# Tuning an antibody Fv against a carrier domain-containing protein

The site on this carrier domain-containing protein mixes acidic side chains with nonpolar patches and exposed backbone. A binder has to cover the nonpolar surface while replacing the hydrogen bonds that the polar groups would otherwise make with water. The structures and binding effects described here are plausible estimates from a prediction model, and none was measured.

Target sequence: MMTAEDLKRIMREGAGQDEGVDLDGDITDVPFTDLGYDSLALLETVSRVEREFGGPIADEIVGVAGTPGEFLRLVNLNMSGAS

Starting Fv: VH: DVQLVESGGGLVQPGGSRKLSCAASGFTFSLSSMHWVRQAPEMGLEWVAYISAFERKIYYGDTVKGRFTISRDNPKNTLFLQMTSLRSEDTAMYYCAREVLNVERGVPLMAYWGQGTSVTVSS VL: NIMLTQSPSSLAVSAGERVTMSCKSTQSLVNSYNGENLLAWYQQKPGQSPKLLIYWASIRLSGVPDRFTGSGSGTDFTLTINSVQPEDLAVYYCHQDTHPHTFGGGTKLEIK

Predicted complex (target, then binder):
């Protein structure tokens, strides 16, 4: 399963982290838009998660997951268990 | 209300081409993955093609690979199926279908279907 | 490609009877990431578009009557209608949710 720390690492490696936004804290309920992540940054994040964890992820998650907590929950529901 | 309206069917000769359209309304089309599914007269359903919401993934059924192209125009809320090298076995009712992500379980489902447009390939 | 074989191809029953129909796949439909069976059931009434009834082998879509029950796992799946109603006259298709997607050949249900 992907952890919150895995997601934060992947988000840091991609584009879109705003200067002055702390991804090190609890970002579970912070909207992606407040973290500086637009749809393109989220698509990049989805692509990186797919490569690292090996599972297909539905594009629709970008449209419905407004926070990292929602994203993590939906991704893990799509990919239950380690491959 | 979700609506999917297919158009562009009709009679076409073998070897011919035809482009189908699916006009979408009542939902955010640009955030939905879409399918084409066909049904030959008196026959079962056959999945034809898939295009993801952001076009990262495009897949085709084996019987149509290389002849059909799925595409979308998100600003116009329209899905397309460009068909070429048509054969008599391509005669069918063509449906577009919308995937909906079930947010409780995280599963994409073909939950909404249009009424179909009929394509007849005949000499 | 994963092939789905449905049986019987058709059947006729009286209203109120129990109906069982089978779908068998050439490969396991268990998703290795979530453990779920990626098998759905669709209903197509005469002259209508298909309607999704059941996903993940056994989960009814909202609004689908309780008389519809999906079961099975791996390669063998069953749709059961407990006390068939006249409006259940349709062809029922199983469908597997990998790429490429495939449908079974259908089971036609008629009400005597």
């Amino acid at each position: 399963m992907m952890t919150a720390e895995d997601l934060k690492r992947i988000m840091r490696e991609g584009a879109g982290q705003d200067e002055g936004v702390d991804l090190d804290g609890d970002i579970t309920d912070v909207p992606f838009t407040d973290l500086g992540y637009d749809s393109l940054a989220l698509l990049e994040t989805v692509s990186r998660v797919e490569r690292e964890f090996g599972g297909p992820i539905a594009d629709e998650i970008v449209g419905v997951a407004g926070t990292p907590g929602e994203f993590l929950r939906l991704v893990n529901l799509n990919m239950s268990g380690a491959s | 209300d979700v609506q999917l309206v297919e158009s562009g069917g009709g009679l076409v000769q073998p070897g011919g081409s035809r482009k189908l359209s699916c006009a979408a309304s009542g939902f955010t089309f640009s955030l939905s993955s879409m399918h084409w599914v066909r049904q030959a007269p008196e026959m079962g359903l056959e999945w034809v093609a898939y295009i993801s919401a952001f076009e990262r993934k495009i897949y085709y059924g084996d019987t149509v690979k290389g002849r059909f192209t799925i595409s979308r125009d998100n600003p116009k809320n329209t899905l397309f199926l460009q068909m070429t090298s048509l054969r008599s076995e391509d005669t069918a009712m063509y449906y577009c279908a919308r995937e909906v992500l079930n947010v409780e379980r995280g599963v994409p489902l073909m939950a909404y279907w249009g009424q179909g447009t009929s394509v007849t390939v005949s000499s | 490609n994963i092939m789905l074989t449905q049986s019987p191809s058709s059947l006729a029953v009286s209203a109120g009877e129990r109906v069982t129909m089978s779908c068998k796949s050439t490969q396991s439909l268990v998703n290795s990431y979530n453990g779920e069976n990626l098998l759905a059931w669709y209903q197509q009434k005469p002259g209508q578009s298909p309607k999704l009834l059941i996903y993940w082998a056994s989960i009814r879509l909202s609004g689908v009557p309780d008389r519809f029950t999906g079961s099975g796992s791996g390669t063998d799946f069953t749709l059961t209608i407990n006390s068939v109603q006249p409006e259940d006259l349709a062809v029922y298709y199983c469908h597997q949710d990998t790429h490429p997607h495939t449908f079974g050949g259908g089971t036609k249900l008629e009400i005597k």

Numbering runs sequentially along each chain. Binder residues are marked heavy or light, and all others belong to the target. At the start, heavy CDR-H2 faced E50 and D59, CDR-H1 met E60 and G63, and CDR-H3 reached from E60 to N78. Each trial was compared with the best design so far, called the template.

## Trial 1: heavy S33L + heavy G106L

Heavy S33 hydrogen-bonded to E60, with both side-chain and backbone bonds, and heavy G106 made a backbone hydrogen bond to N78. The double mutant ranked worse. It had no reliable pose, and either leucine could have been responsible.

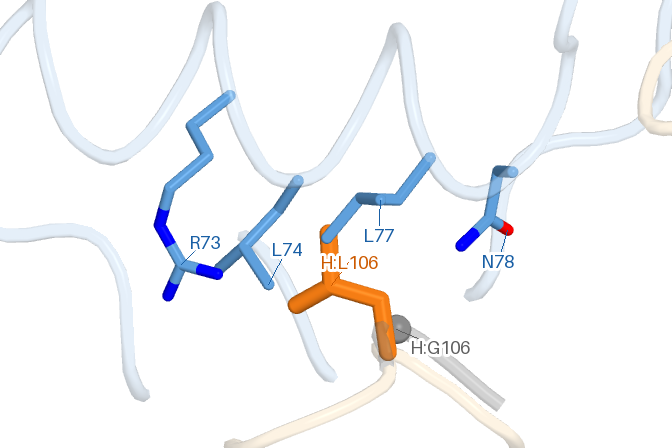
Heavy G106L overlaid on the template's pose near target R73, L74, L77 and N78, with the old side chain gray, the new one orange and target residues blue. In every panel, a dashed line is a polar contact in that particular model; the text goes by what most predictions agree on, which may be fewer bonds.

## Trial 2: heavy S33L

Here only heavy S33, the partner of E60, was replaced. This mutation underperformed in silico, again without a dependable pose. Leucine is bulkier and has no hydroxyl, so it probably crowded the carboxylate while depriving it of a hydrogen bond.

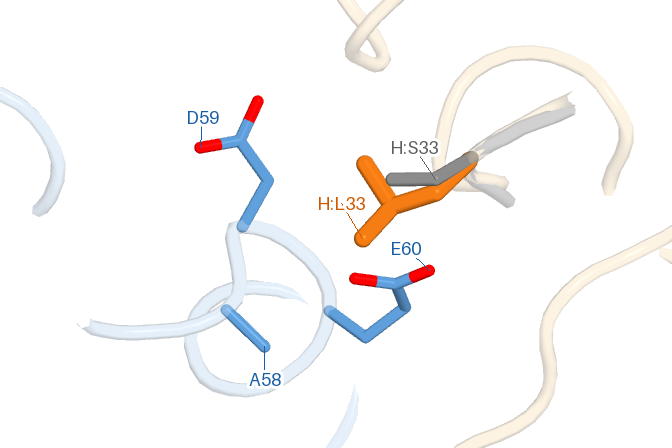
Heavy S33L overlaid on the template's pose beside target A58, D59 and E60.

## Trial 3: heavy S52I + heavy F54W + heavy E99R

Heavy S52 hydrogen-bonded to D59, heavy F54 lay against L43, D59 and V62, and heavy E99 sat near the like charge of E60. The combination ranked worse and could not be placed confidently. Any benefit from reversing the charge may have been outweighed by added bulk and a lost hydroxyl near D59.

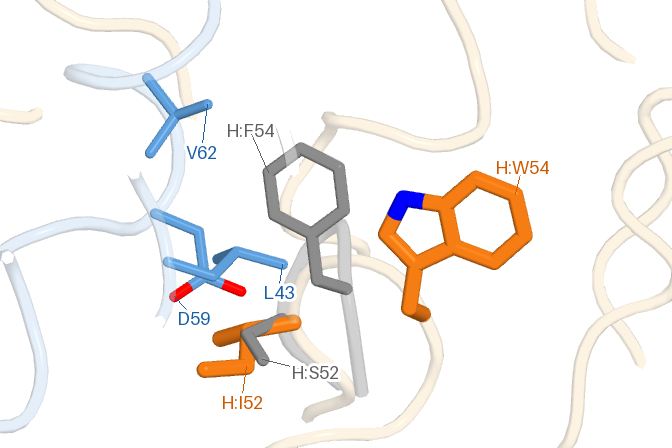
Heavy F54W and S52I overlaid on the template's pose near target L43, D59 and V62.

## Trial 4: heavy K57R + heavy V103T

Heavy K57 formed a salt bridge with E50 and bonded to the I57 backbone. Heavy V103 touched V64 and made a backbone hydrogen bond to R73. The pair ranked far better and became the template.

Heavy R57 kept the salt bridge and rested on P56 instead of bonding to I57. Heavy T103 retained the R73 bond but left V64. Arginine's flat guanidinium may suit a carboxylate next to a proline ring, although the two mutations were not separated.

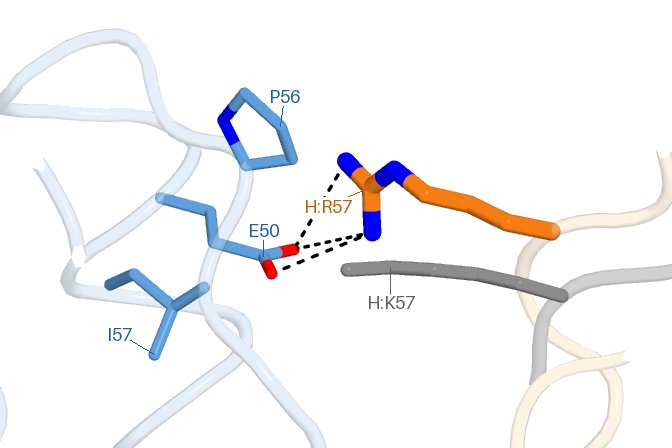
Heavy K57R with target E50, P56 and I57.

## Trial 5: heavy S33L + light N31S + light Y33W

Heavy S33 held E60, light N31 bonded to the S80 backbone, and light Y33 leaned on M79. This variant ranked far worse, with no trustworthy pose. Heavy S33L had already been harmful alone, so little could be learned about the light mutations.

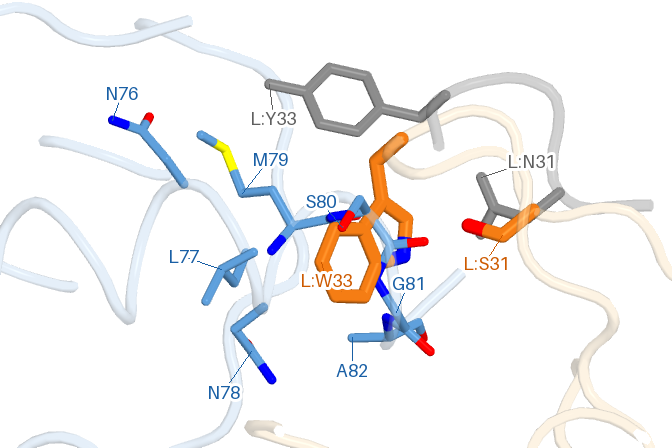
Light Y33W and N31S overlaid on the template's pose near target M79, S80 and G81.

## Trial 6: heavy F54L + heavy R56Y + heavy T103A

Heavy F54 covered L43, D59 and V62, and heavy T103 bonded to R73 through the backbone. Heavy R56 touched L43, formed salt bridges with E50 and D59, and bonded to the I57 backbone. The mutant underperformed by a wide margin in silico, and its placement was uncertain. Removing a cation from between two carboxylates was a plausible cause, as was shrinking heavy F54.

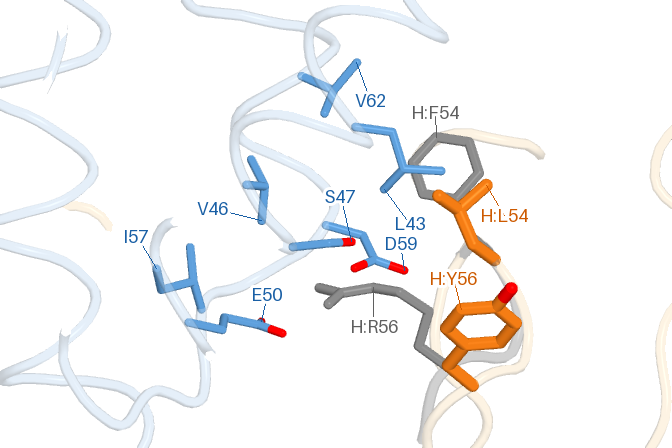
Heavy R56Y and F54L overlaid on the template's pose near target L43, E50, I57, D59 and V62.

## Trial 7: heavy L31F + heavy R57K + heavy R105Y

Heavy L31 rested on G63, heavy R57 engaged E50 and P56, and heavy R105 only grazed L77. The result ranked far worse and lacked a reliable pose. The return to lysine undid part of trial 4 and was a suspect, though it did not come alone.

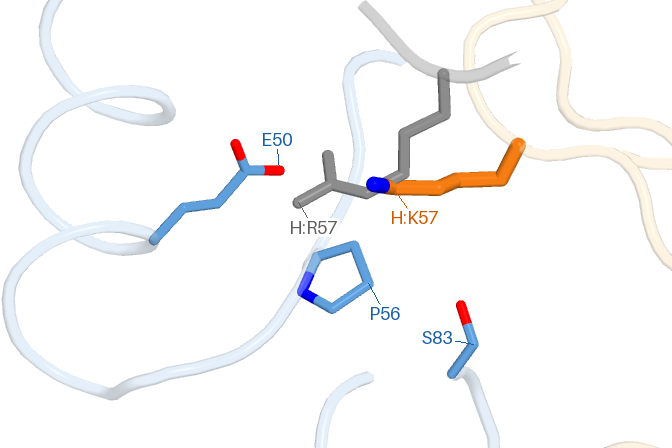
Heavy R57K with target E50, P56 and S83.

## Trial 8: heavy L31F + heavy S32N + light L38I

Heavy L31 lay over G63, heavy S32 brushed E60, and light L38 had no persistent target contact. This set outperformed the template in silico and replaced it. The mutated positions kept the same contacts, while heavy L101 gained packing against V64 and L74. A flat ring may cover the exposed glycine well, but no single mutation could be credited.

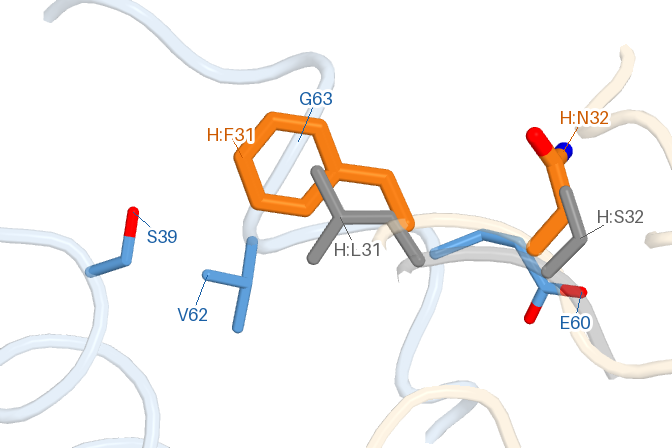
Heavy L31F and S32N with target S39, E60, V62 and G63.

## Trial 9: heavy N32D + heavy G106S + light N31I

Heavy N32 skimmed E60, heavy G106 bonded to N78, and light N31 lightly touched S80, G81 and A82. Together the mutations ranked far worse, and no convincing pose emerged. The aspartate might have repelled E60, or the serine might have disturbed a backbone shape that needed glycine.

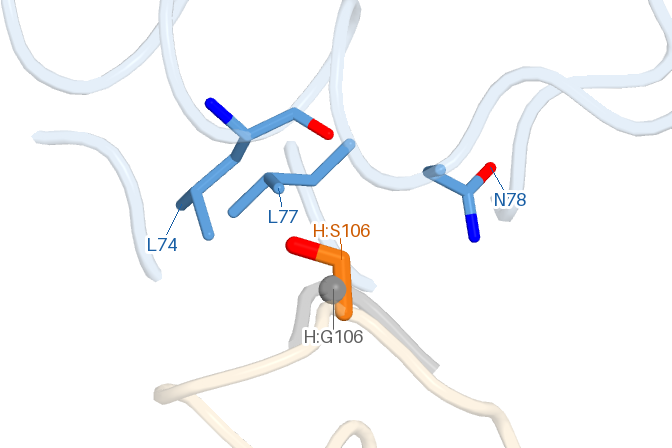
Heavy G106S overlaid on the template's pose near target L74, L77 and N78.

## Trial 10: heavy R105Y + light Y33D + light H99R

Heavy R105 grazed L77, light Y33 lay against M79 and S80, and light H99 had no lasting target contact. The ranking was essentially unchanged, and the template stayed.

Heavy Y105 still grazed L77, light D33 kept only S80, and heavy L101 lost V64. These peripheral positions seemed permissive. With heavy L31F and R105Y both tolerated in other combinations, R57K became the likeliest cause of the drop in trial 7.

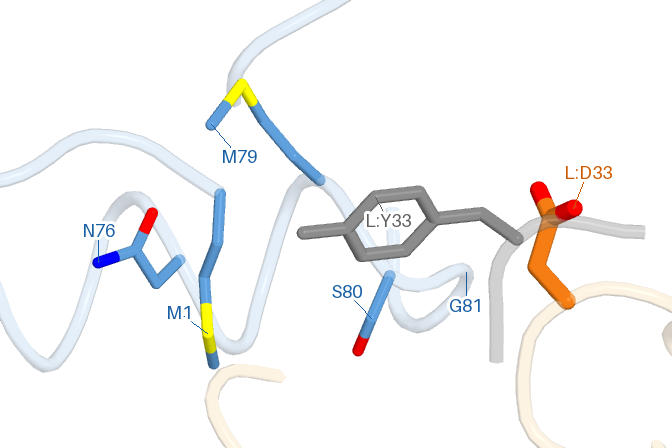
Light Y33D with target M79, S80 and G81.

## Trial 11: heavy P108L + light T98S

Heavy P108 made glancing contact with A58, E60 and N78, as light T98 did with S83. The pair ranked level with the template and was not kept. Heavy L108 packed against A58 and E60, light S98 left S83, and heavy R57 bonded to the I57 backbone. Heavy T103 took over the V64 contact from heavy L101. The added packing brought no evident gain.

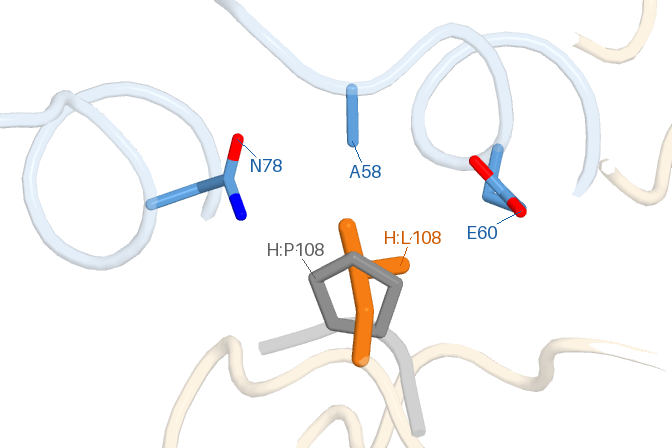
Heavy P108L with target A58, E60 and N78.

## Trial 12: heavy G106R

Heavy G106 had its backbone hydrogen bond to N78. On its own, arginine there ranked far worse and left the pose unresolved. The loop probably passed too close to the target helix to fit a side chain, or required backbone angles that favor glycine.

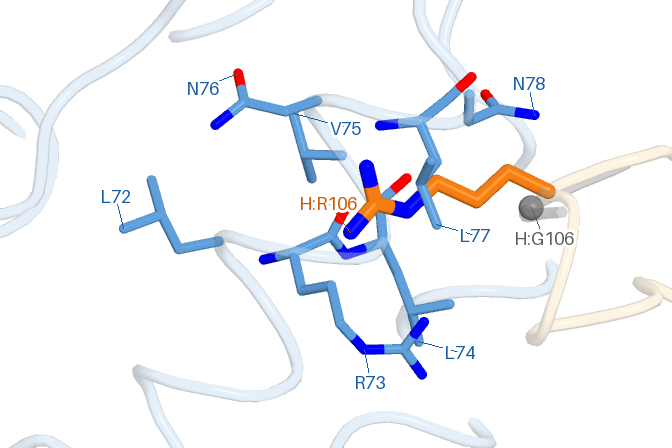
Heavy G106R overlaid on the template's pose near target R73, L74, L77 and N78.

## Trial 13: heavy A53N + heavy G106S

Heavy A53 touched D59 and made a backbone hydrogen bond to it, while heavy G106 bonded to N78. This variant underperformed badly in silico, with no credible pose. Every variant replacing heavy G106 had ranked lower, suggesting that even serine was unwelcome, though asparagine might also have crowded D59.

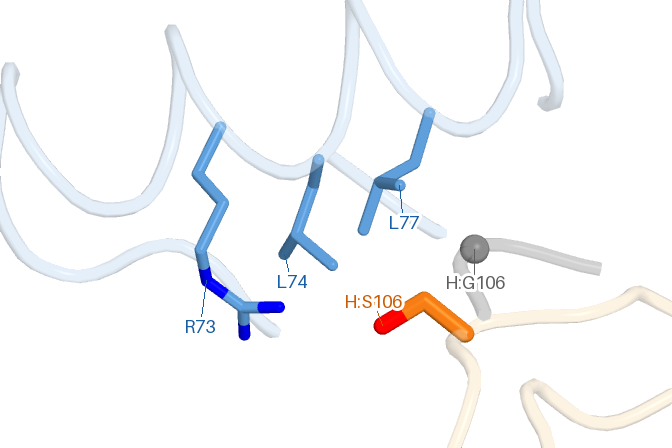
Heavy G106S overlaid on the template's pose near target R73, L74 and L77.

## Trial 14: heavy P108V

Heavy P108 sat at the fringe of A58, E60 and N78. Valine ranked better and was carried forward. It only brushed A58 and E60, so the contacts did not explain the gain. Since the leucine variant had made no difference, a compact branched residue may have supported the loop's shape better.

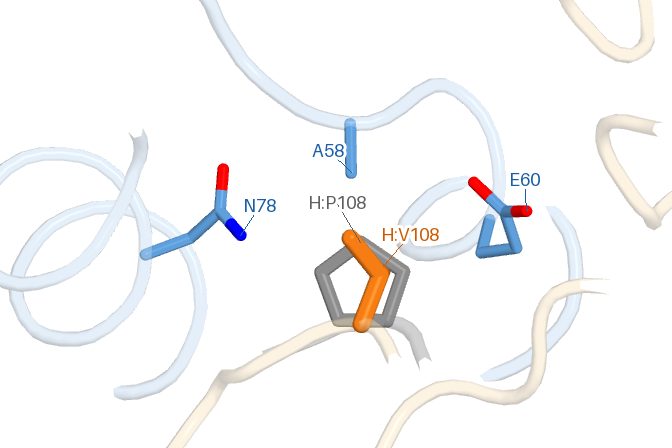
Heavy P108V with target A58, E60 and N78.

## Trial 15: heavy S30G + heavy L101M + light Y33D + light G35N

Heavy L101 packed against E60, I61, V64 and L74, and light Y33 against S80. Neither heavy S30 nor light G35 contacted the target consistently. The combination outperformed the template in silico and took its place.

Heavy M101 kept E60 and I61 and exchanged V64 and L74 for N78, while light D33 stayed on S80. Heavy R57 gained the I57 backbone bond, heavy E99 packed against E60, and light N34 lost a bond to the S80 backbone. Flexible methionine may have let the loop settle, but its contribution was not isolated.

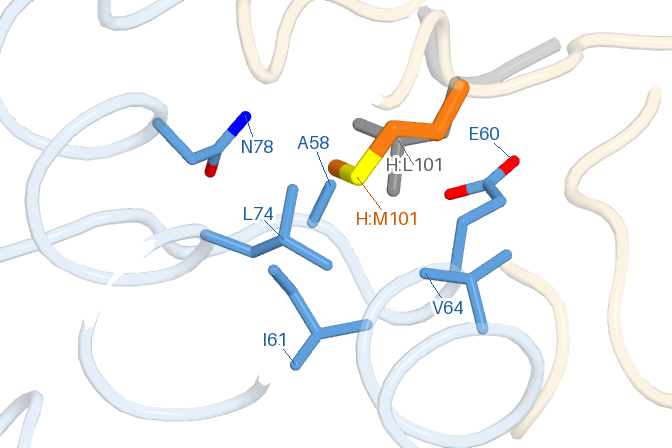
Heavy L101M with target E60, I61, V64, L74 and N78.

## Trial 16: heavy F31H + heavy S52R + heavy F54Y + light D97N

Heavy F31 covered G63, heavy S52 hydrogen-bonded to D59, and heavy F54 touched L43, D59 and V62. Light D97 had no stable target contact. The variant ranked far worse.

Heavy H31 touched V62 and G63, light N97 bonded to S83, and heavy R52 formed salt bridges with E50 and D59 and bonded to the I57 backbone. However, heavy R56 and R57 lost their I57 bonds, and heavy Y54 kept only L43, losing even its backbone bond to D59. A third arginine may have competed for occupied partners and displaced the loop.

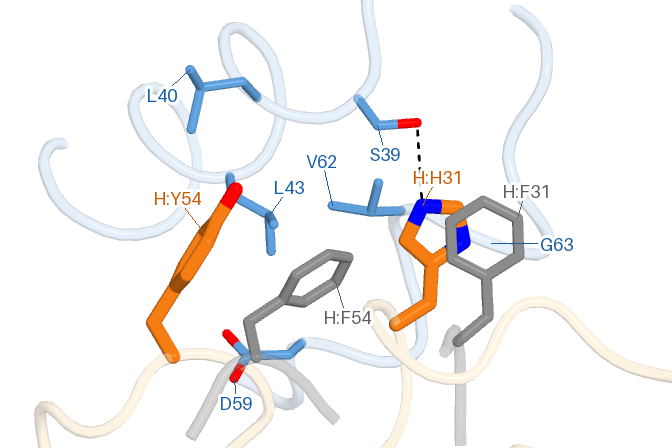
Heavy F31H and F54Y with target L43, D59, V62 and G63.

## The best design

The trial 15 design was the best overall and ranked far better than the start, with a confidently predicted interface. It carried heavy S30G + L31F + S32N + K57R + L101M + V103T + P108V and light Y33D + G35N + L38I.

Final Fv: VH: DVQLVESGGGLVQPGGSRKLSCAASGFTFGFNSMHWVRQAPEMGLEWVAYISAFERRIYYGDTVKGRFTISRDNPKNTLFLQMTSLRSEDTAMYYCAREVMNTERGVVLMAYWGQGTSVTVSS VL: NIMLTQSPSSLAVSAGERVTMSCKSTQSLVNSDNNENILAWYQQKPGQSPKLLIYWASIRLSGVPDRFTGSGSGTDFTLTINSVQPEDLAVYYCHQDTHPHTFGGGTKLEIK

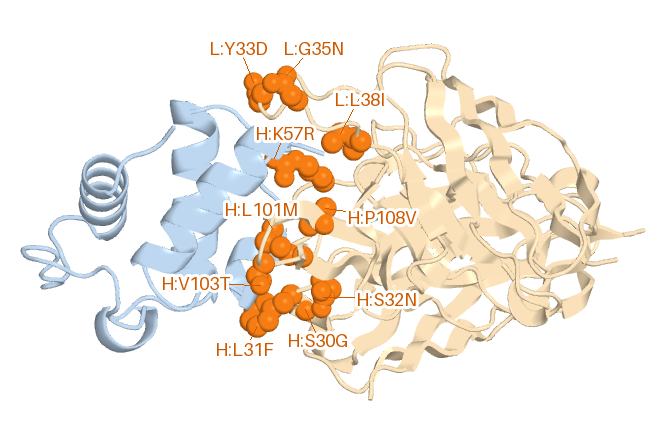
The whole final complex, with the target pale blue, the binder pale orange and side chains that differ from the start as orange spheres.

## What this target wants

The predictions favor a heavy-chain interface built around the acidic patch: arginines at heavy 56 and 57 for E50, with the former also reaching D59, and serines at heavy 52 and 33 for D59 and E60. They favor phenylalanine at heavy 54 over L43 and V62, and a compact valine at heavy 108. Phenylalanine at heavy 31, methionine at heavy 101 and threonine at heavy 103 fit well, although each arrived with other mutations. Backbone hydrogen bonds at heavy 53, 103 and 106 hold D59, R73 and N78.

The clearest things to avoid are leucine at heavy 33 and the replacement of heavy G106. Extra bulk or charge in CDR-H2 also looks unfavorable, even when it adds modelled salt bridges. Heavy 105 and light 33, at the rim, appear to leave more freedom.